A minibinder against an Lrp/AsnC family transcriptional regulator

The starting design, a 72-residue minibinder, sat with one strand paired to a strand of its target and its helix against a neighbouring target helix. The target was an Lrp/AsnC family transcriptional regulator from Pseudomonadota, possibly a single domain of it. Every structure and binding outcome here came from computation, and none was measured.

Target sequence: MNKLEQKILKYFQAFPDLALSEIAEKVGMSNSALWKRLRKLECEGFIEGKANILNQDALGLKVTVIAEVKLTKNTTQALDEFEAAVKQHKKILSCYAMSGDSDYLLKIVDKDIKDYEEFLREGLANLPYISSLKSSFALKCVKNSTHLPISS

Starting binder sequence: GKKIIRISIVLTIARDDPRKDEIIREYMRLVREIVDEAERNAGGDRVLWNATINFVDEPIEPSVEITIEVSN

Here is the predicted structure of the unmutated complex.
């Protein structure tokens, strides 16, 4: 990815409400050339989509839990089954396969601790092959950025 | 300055315990009580806590272990 494309992506990510004509002006391109270049970047996989960012606290999702999970076995089948089950729960916002002492790290949101207890009992405790579930509650969201660093 | 109080609460329970749902419910109630009491008594100190459930294949009686660590 060249320096021009990096500059395009920086504006594209930083200013979602900027008209394409404004981005084109800042990077020194015609509108049609910018449009073609953005399509190229999307086809190449640099742009995965668009999403509105909502305020979690204002929506009443007062609890964020970081959960560490260990499984009883690490066979390909066990991992696939666990991952498929995780994908079914809307309250699980992210799931990472981890290097280190835990097999997976989950980020979970819920209205309050009482609702999390229900989700833990009815959802998380029933995930296939689970051997350990460690829940740590986030006390403060210091930073939660969707903006990726783009080298120049 | 202020102290940090770290509380780890660990339930160990047999994976196939027929009382699993009830035991987890009571466990989470216990966790809430411990944390609430610690926060009431903190006097401005910071309380950090986590709750763990270990599911084991052995036919054991459920147990809860509480570890409290204080640091500056």
């Amino acid at each position: 990815m060249n320096k021009l494309e990096q500059k395009i992506l920086k504006y594209f990510q930083a200013f979602p409400d900027l008209a394409l004509s404004e981005i084109a002006e800042k990077v020194g391109m015609s509108n049609s050339a910018l449009w073609k270049r953005l399509r190229k970047l999307e086809c190449e996989g640099f742009i995965e989509g668009k999403a509105n960012i909502l305020n979690q606290d204002a929506l009443g999702l007062k609890v964020t839990v970081i959960a560490e999970v260990k499984l009883t076995k690490n066979t390909t089948q066990a991992l696939d089954e666990f991952e498929a089950a995780v994908k079914q729960h809307k309250k699980i916002l992210s799931c990472y396969a981890m290097s280190g002492d835990s097999d997976y790290l989950l980020k979970i949101v819920d209205k309050d601790i009482k609702d999390y207890e229900e989700f833990l009992r009815e959802g998380l405790a029933n995930l296939p092959y689970i051997s350990s579930l460690k829940s740590s509650f986030a006390l403060k969201c210091v930073k939660n950025s969707t903006h990726l660093p783009i080298s120049s | 300055g202020k102290k940090i109080i770290r509380i780890s609460i660990v339930l160990t329970i047999a994976r196939d315990d027929p009382r699993k749902d009830e035991i987890i419910r009571e466990y989470m109630r216990l966790v809430r009580e411990i944390v609430d009491e610690a926060e009431r008594n903190a006097g401005g100190d910071r309380v950090l806590w986590n709750a763990t459930i270990n599911f084991v294949d052995e036919p054991i009686e459920p147990s809860v272990e509480i570890t409290i660590e204080v640091s500056n």

On the binder's second strand, Ala51, Ile53 and Phe55 made backbone hydrogen bonds with target Ser135, Leu133 and Ser131, respectively. Trp49 rested on target Phe137, Ile53 on Leu120, and Phe55 on Ala125 and Ile130. From the binder's helix, Asp21, Ile24 and Arg25 surrounded target Arg121, while Met28 touched Glu117. Binder Arg15, in a loop, hydrogen-bonded to the backbone of target Ile130.

Each variant was made from, and compared with, the best design so far, called the parent sequence. All substitutions were in the binder, and residues numbered above 100 are always the target's.

I'd call the first variant, p.Asp21Gln/p.Ile24Gln, a heavy loser for predicted binding. Both helix positions still touched target Arg121, so the contacts did not explain the drop. Removing a negative charge near that arginine, or making a hydrophobic position polar, may have been costly.

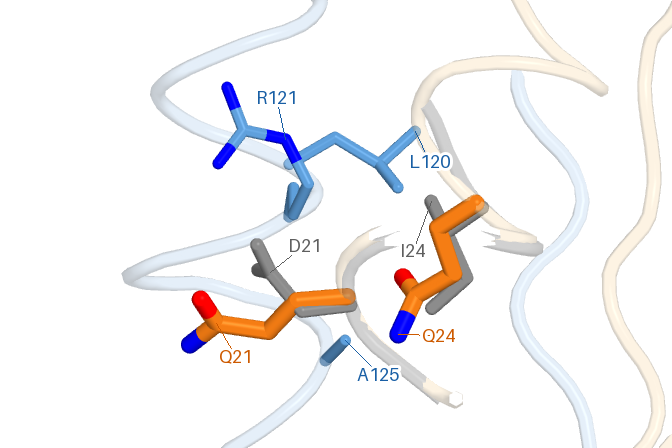
The p.Asp21Gln/p.Ile24Gln substitutions near target Leu120, Arg121 and Ala125, with old side chains gray, new ones orange and target residues blue. These views use one predicted model apiece and draw its polar contacts as dashes; a bond that most other predictions lack is treated as absent in the text.

Given p.Asp21Ser/p.Met28Tyr, the variant was expected to surpass the parent sequence in binding. Ser21 added a hydrogen bond to target Arg121. Where Met28 had touched only Glu117, Tyr28 also reached Tyr116 and Leu120, and binder Trp49 gained contact with Ile113. The broad ring plausibly filled the space between the helices better, though the serine may have contributed too. Both substitutions were carried forward.

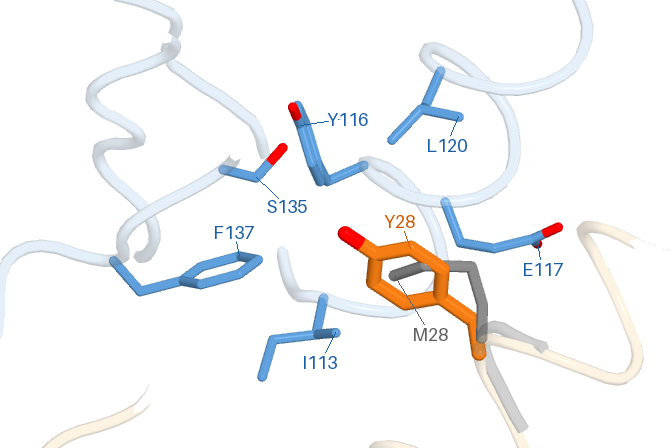
The p.Met28Tyr substitution among target Ile113, Tyr116, Glu117 and Leu120.

The takeaway for p.Arg15Lys/p.Arg32Pro was that predicted binding deteriorated. Lys15 lost the hydrogen bond to the target backbone and only grazed Thr72 and Ile130 of the target. Binder Arg32 had rested on Ile113, but Pro32 made no lasting contact, and Trp49 lost Ile113 too. Proline lacks the backbone hydrogen that a helix uses, so it may have distorted this end of the interface.

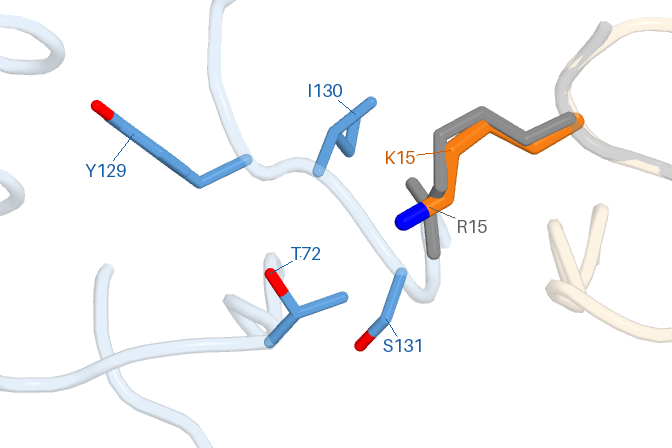
The p.Arg15Lys substitution near target Thr72, Ile130 and Ser131.

For modelled binding, p.Arg15Met/p.Lys20Gln/p.Trp49Tyr was very harmful. The variant could not be placed on the target with confidence, leaving its contacts unknown. In the parent, Arg15 had hydrogen-bonded to Ile130, helix residue Lys20 had done so to Asn126, and Trp49 had bridged Ile113 and Phe137. Disturbing both ends of the interface may have been too much.

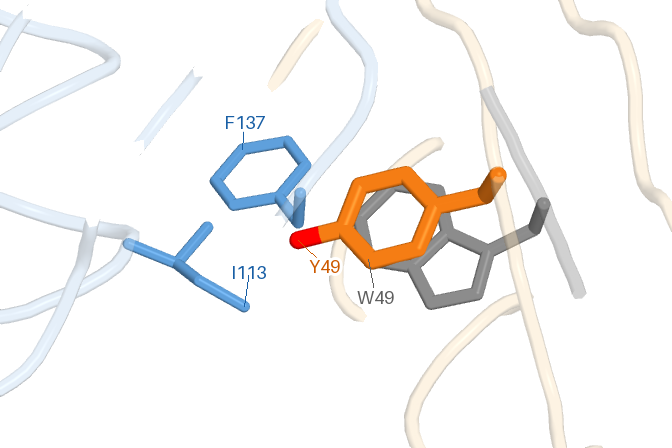
The p.Trp49Tyr substitution beside target Ile113 and Phe137.

I'd call p.Arg25Lys/p.Ala51Met roughly neutral for predicted binding. Lys25 kept the positive charge but lay against target Glu117 instead of the like-charged Arg121, and Met51 preserved the strand pairing with Ser135. Binder Tyr28 gained a hydrogen bond to the Ile113 backbone but left Leu120, while Trp49 left Ile113. Gains and losses may have cancelled, and the parent was retained.

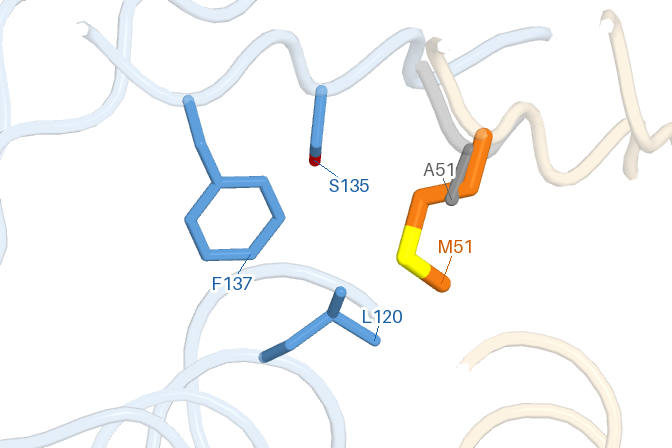
The p.Ala51Met substitution near target Leu120, Ser135 and Phe137.

Given p.Lys20Arg/p.Arg25Glu/p.Ile53Leu, the variant was expected to fall short of the parent sequence in binding. Arg20 kept the bond to target Asn126 and added one to the Ala125 backbone, Glu25 removed the like-charge pairing with Arg121, and Leu53 retained isoleucine's contacts. The only visible loss was binder Phe55's contact with Ser131. One possibility is that leucine, which favors strands less than isoleucine does, seated the strand less well.

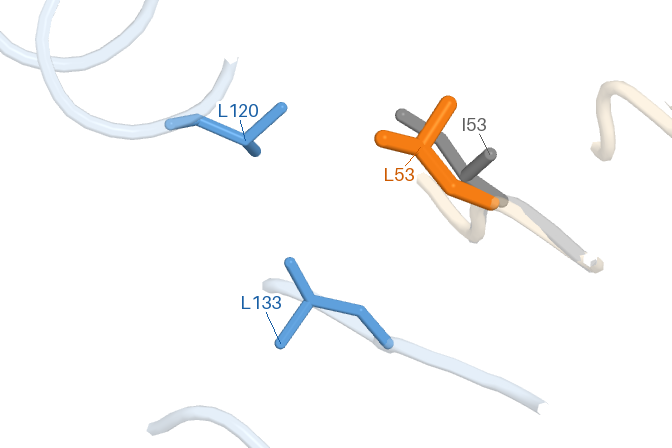
The p.Ile53Leu substitution beside target Leu120 and Leu133.

With p.Arg25Asp/p.Ala51Gln, the takeaway was a sharp deterioration in predicted binding. Asp25 formed a salt bridge with target Arg121, and Gln51 reached Phe137 while keeping its backbone bond. However, binder Tyr28 and Ile53 both lost Leu120, and Phe55 lost its packing against Ser131. The attractive charge pair apparently could not make up for a loosened hydrophobic centre.

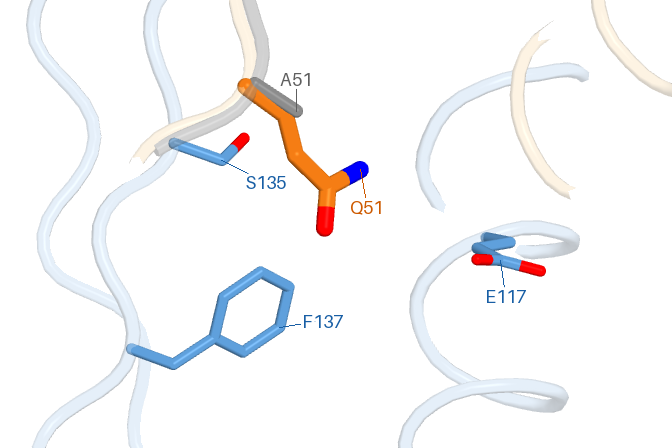
The p.Ala51Gln substitution near target Glu117, Ser135 and Phe137.

For computed binding, p.Ser21Gln/p.Ile24Leu/p.Arg25Ala was strongly detrimental. Gln21 hydrogen-bonded to the backbone of target Arg121, and Ala25 still touched that residue. Ile24 had contacted both Leu120 and Arg121, but Leu24 kept only Arg121. Binder Phe55 also lost its packing on Ser131, although Leu48 picked up Leu139. Side-chain shape at position 24 may have mattered as well as hydrophobicity.

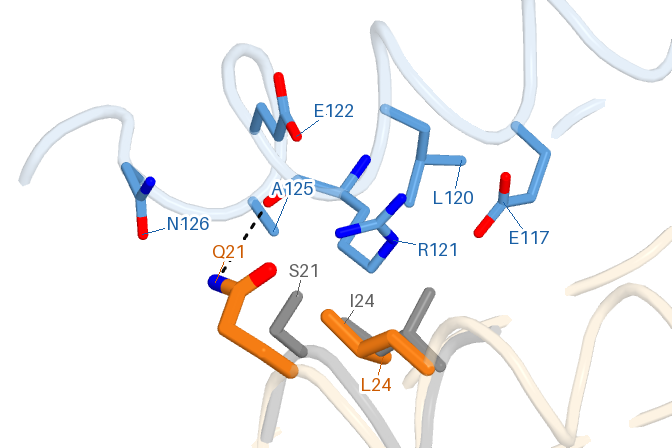
The p.Ser21Gln/p.Ile24Leu substitutions near target Glu117, Leu120, Arg121 and Ala125.

I'd call p.Ile4Thr/p.Ile13Val/p.Arg32Met a winner for predicted binding. Positions 4 and 13, on the binder's first strand, had no stable target contact before or after. Met32 rested on target Ile113, as Arg32 had. An uncharged, flexible side chain may have suited that hydrophobic partner better, but effects on the binder's own fold were also possible. All three substitutions entered the parent sequence.

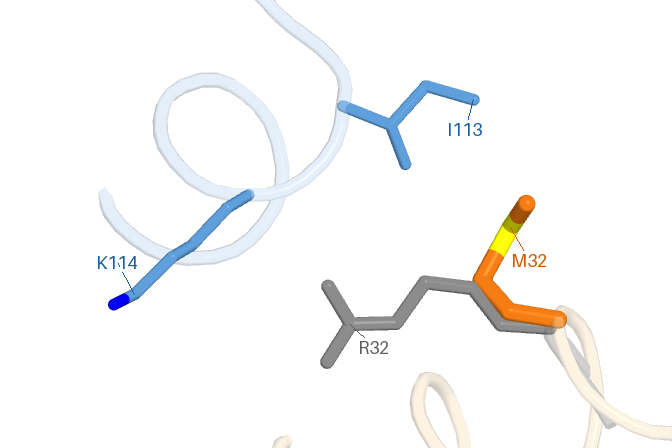
The p.Arg32Met substitution beside target Ile113 and Lys114.

Given p.Arg15Leu/p.Ile24Asp/p.Thr52Val, the variant was expected to bind far less well than the parent sequence. No reliable bound arrangement emerged. The replaced residues had contacted target Ile130, the Leu120 and Arg121 pair, and Lys134, respectively. Burying an aspartate against Leu120 would be costly, making it a plausible but unproven cause.

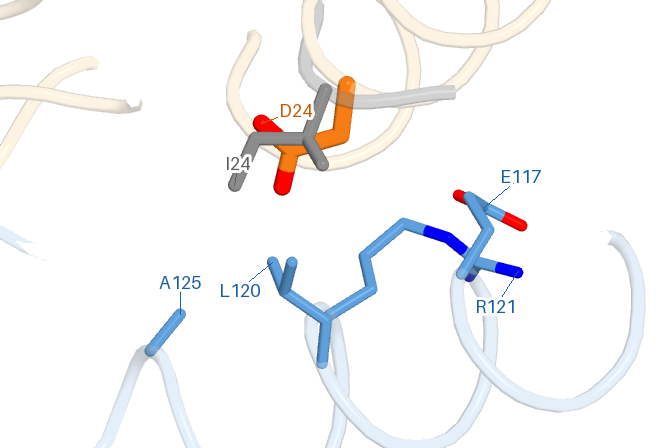
The p.Ile24Asp substitution near target Leu120 and Arg121, with the variant superimposed on the parent's pose.

The takeaway for p.Ala14Gly/p.Arg15Lys/p.Glu65Lys was that predicted binding held about steady. Strand positions 14 and 65 had no lasting target contact in either form, and Lys15 gave up arginine's hydrogen bond to target Ile130. That bond therefore seemed dispensable here, which pointed toward the proline as the larger problem in p.Arg15Lys/p.Arg32Pro. The parent stayed unchanged.

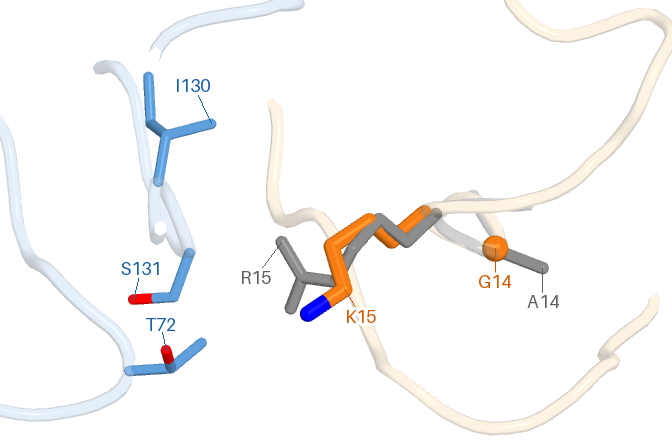
The p.Ala14Gly/p.Arg15Lys substitutions near target Thr72, Ile130 and Ser131.

For predicted binding, p.Ser21Arg/p.Thr52Tyr/p.Ile53Met was highly damaging. Arg21 formed a salt bridge with target Glu122, but replaced serine's hydrogen bond to Arg121 with a like-charge encounter. Tyr52 spread from Lys134 onto Ser132 and Leu133. Meanwhile Met53 and binder Ile24 both lost Leu120, Arg25 left Glu117, and Asn54 lost its bond to Ser132. New contacts at the edge seemed a poor exchange for central packing.

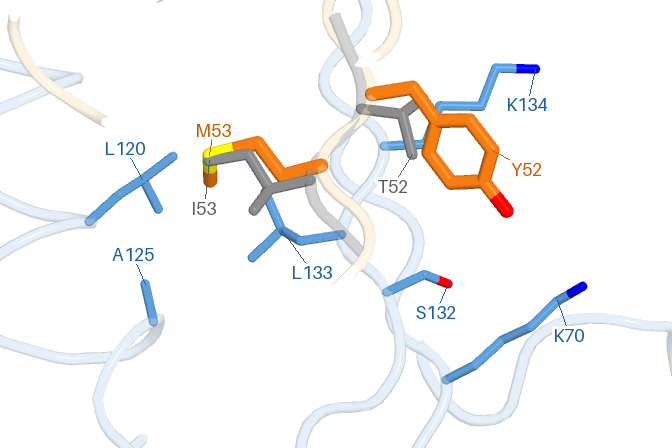
The p.Thr52Tyr/p.Ile53Met substitutions near target Leu120, Ser132, Leu133 and Lys134.

I'd rate p.Arg15Tyr/p.Arg25Gly/p.Phe55Tyr a loser by a wide margin for modelled binding. Tyr15 traded the hydrogen bond to target Ile130 for bonds to the Asn126 and Leu127 backbones. Tyr55 kept phenylalanine's contacts and added a bond to the Ala125 backbone. Gly25, however, scarcely reached Glu117 and Arg121. Glycine may have destabilized the helix, and the new hydroxyls may not have repaid the cost of leaving water.

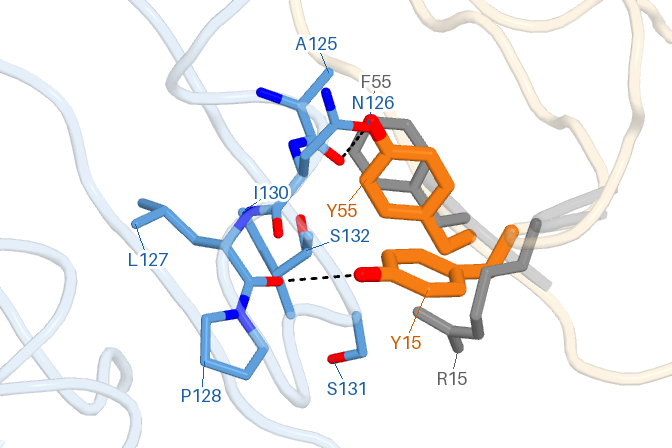
The p.Arg15Tyr/p.Phe55Tyr substitutions near target Ala125, Asn126, Leu127 and Ile130.

Given p.Ser21Tyr/p.Arg25Val, predicted binding fell far short of the parent's. Tyr21 reached target Leu124 but lost the hydrogen bond to Arg121, and Val25 only brushed Glu117 and Arg121. Binder Ile24 lost both Leu120 and Arg121, while Tyr28 exchanged Ile113 for Tyr116. A bulky ring and a short, branched neighbour may together have shifted the helix.

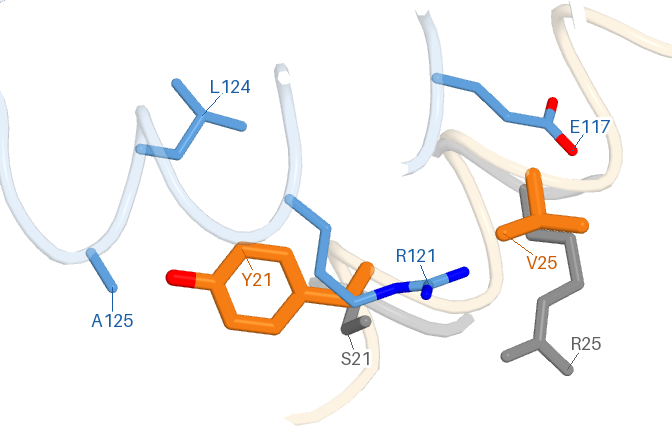
The p.Ser21Tyr/p.Arg25Val substitutions near target Glu117, Arg121 and Leu124.

For p.Tyr28Phe/p.Thr52Lys/p.Ile53Leu, the takeaway was a steep decline in predicted binding. Phe28 kept target Glu117 and Leu120 but touched Tyr116 instead of Ile113. Lys52 still lay against Lys134, now pairing two positive side chains, and Leu53 kept its contacts. Elsewhere in the binder, Ile24 lost Leu120, Arg25 lost Glu117, and Asn54 lost its bond to Ser132. Removing two beta-branched residues may have unsettled the strand, so the missing hydroxyl could not be singled out.

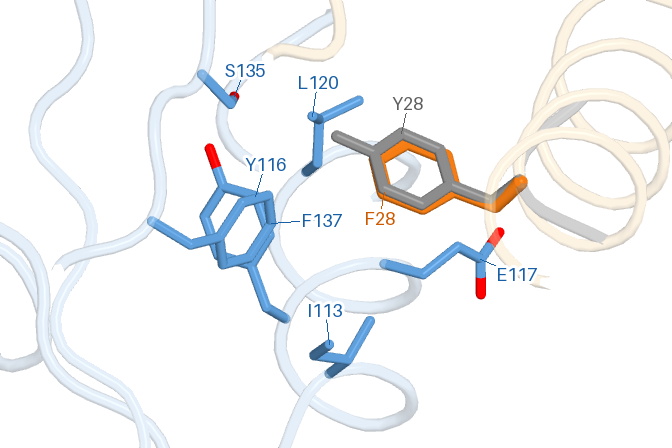
The p.Tyr28Phe substitution among target Ile113, Tyr116, Glu117 and Leu120.

For computed binding, p.Thr52Asn/p.Phe55Ile was severely harmful. Asn52 stayed on target Lys134 and added a hydrogen bond to Ser132. Ile55 kept the backbone pairing and Ala125, but no longer covered Ile130 or Ser131, and binder Ile24 lost Leu120. The smaller side chain probably underfilled the space the ring had occupied.

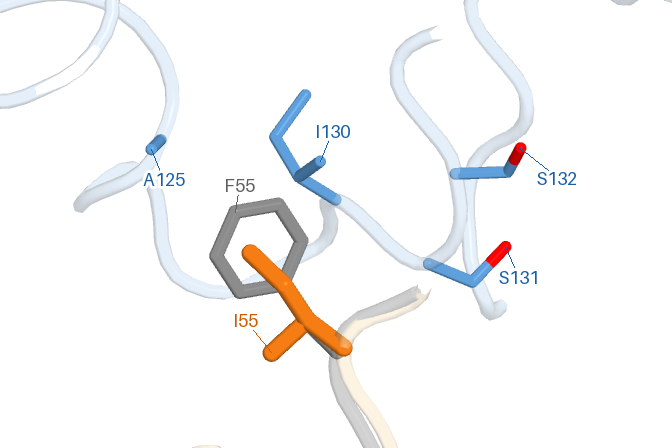
The p.Phe55Ile substitution beside target Ala125, Ile130 and Ser131.

I'd count p.Trp49Tyr/p.Phe55His as a major loss for predicted binding. Tyr49 held target Phe137 but missed Ile113, and His55 kept only the backbone bond to Ser131. Binder Ile24 and Ile53 both lost Leu120, and Ser21 lost its bond to Arg121, though Leu48 gained Leu139. Smaller, more polar rings at both ends of the strand seemed to loosen the packing between them.

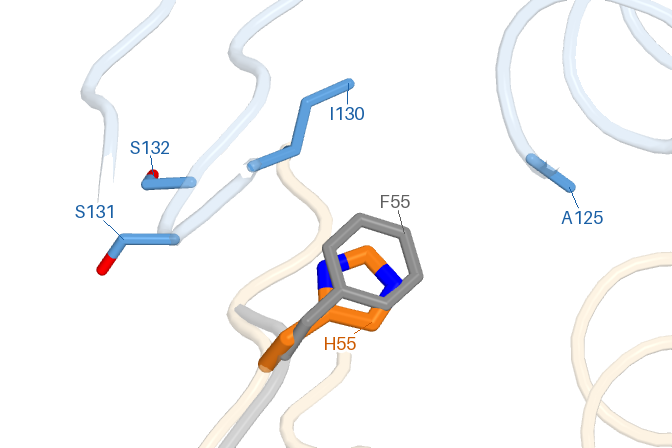
The p.Phe55His substitution beside target Ala125, Ile130 and Ser131.

The best design overall carried p.Ile4Thr/p.Ile13Val/p.Asp21Ser/p.Met28Tyr/p.Arg32Met. It was predicted to bind far better than the starting design, with a confidently modelled interface.

Final binder sequence: GKKTIRISIVLTVARDDPRKSEIIREYYRLVMEIVDEAERNAGGDRVLWNATINFVDEPIEPSVEITIEVSN

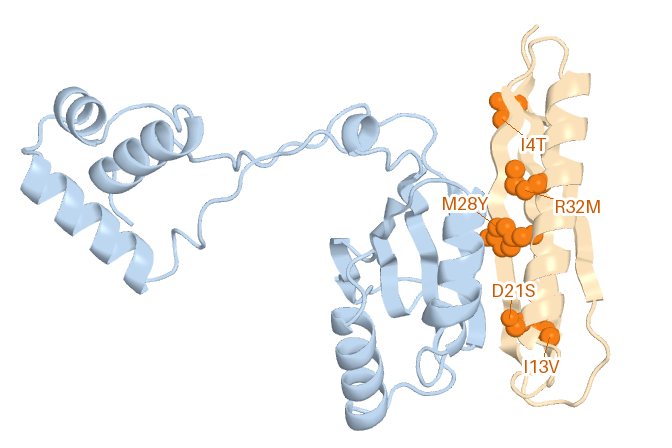
The final complex, with the target pale blue, the binder pale orange and side chains differing from the start shown as orange spheres.

Since substitutions always came in groups, the preference at any one position remains an inference. The predictions favored a binder strand paired with target Ser131 to Ser135 and flanked by large aromatic side chains: Trp49 over Ile113 and Phe137, and Phe55 over Ala125 and Ile130. Between them, they favored beta-branched Thr52 and Ile53, with Asn54 bonding to Ser132. Target Leu120 appeared central, covered by binder Ile24, Tyr28 and Ile53. Along the helix, the favored pattern was a small hydrogen-bonding Ser21 at Arg121, a long, positive arginine or lysine at position 25 near Glu117, and hydrophobic Met32 on Ile113. Lysine seemed tolerable at position 15, as did methionine at 51.

The predictions argued against polar residues at position 24, bulky ones at 21, short or acidic ones at 25, proline or glycine in the helix, and smaller or more polar replacements for Trp49 and Phe55. Extra hydrogen bonds and salt bridges repeatedly failed to rescue predicted binding when the surrounding packing was lost.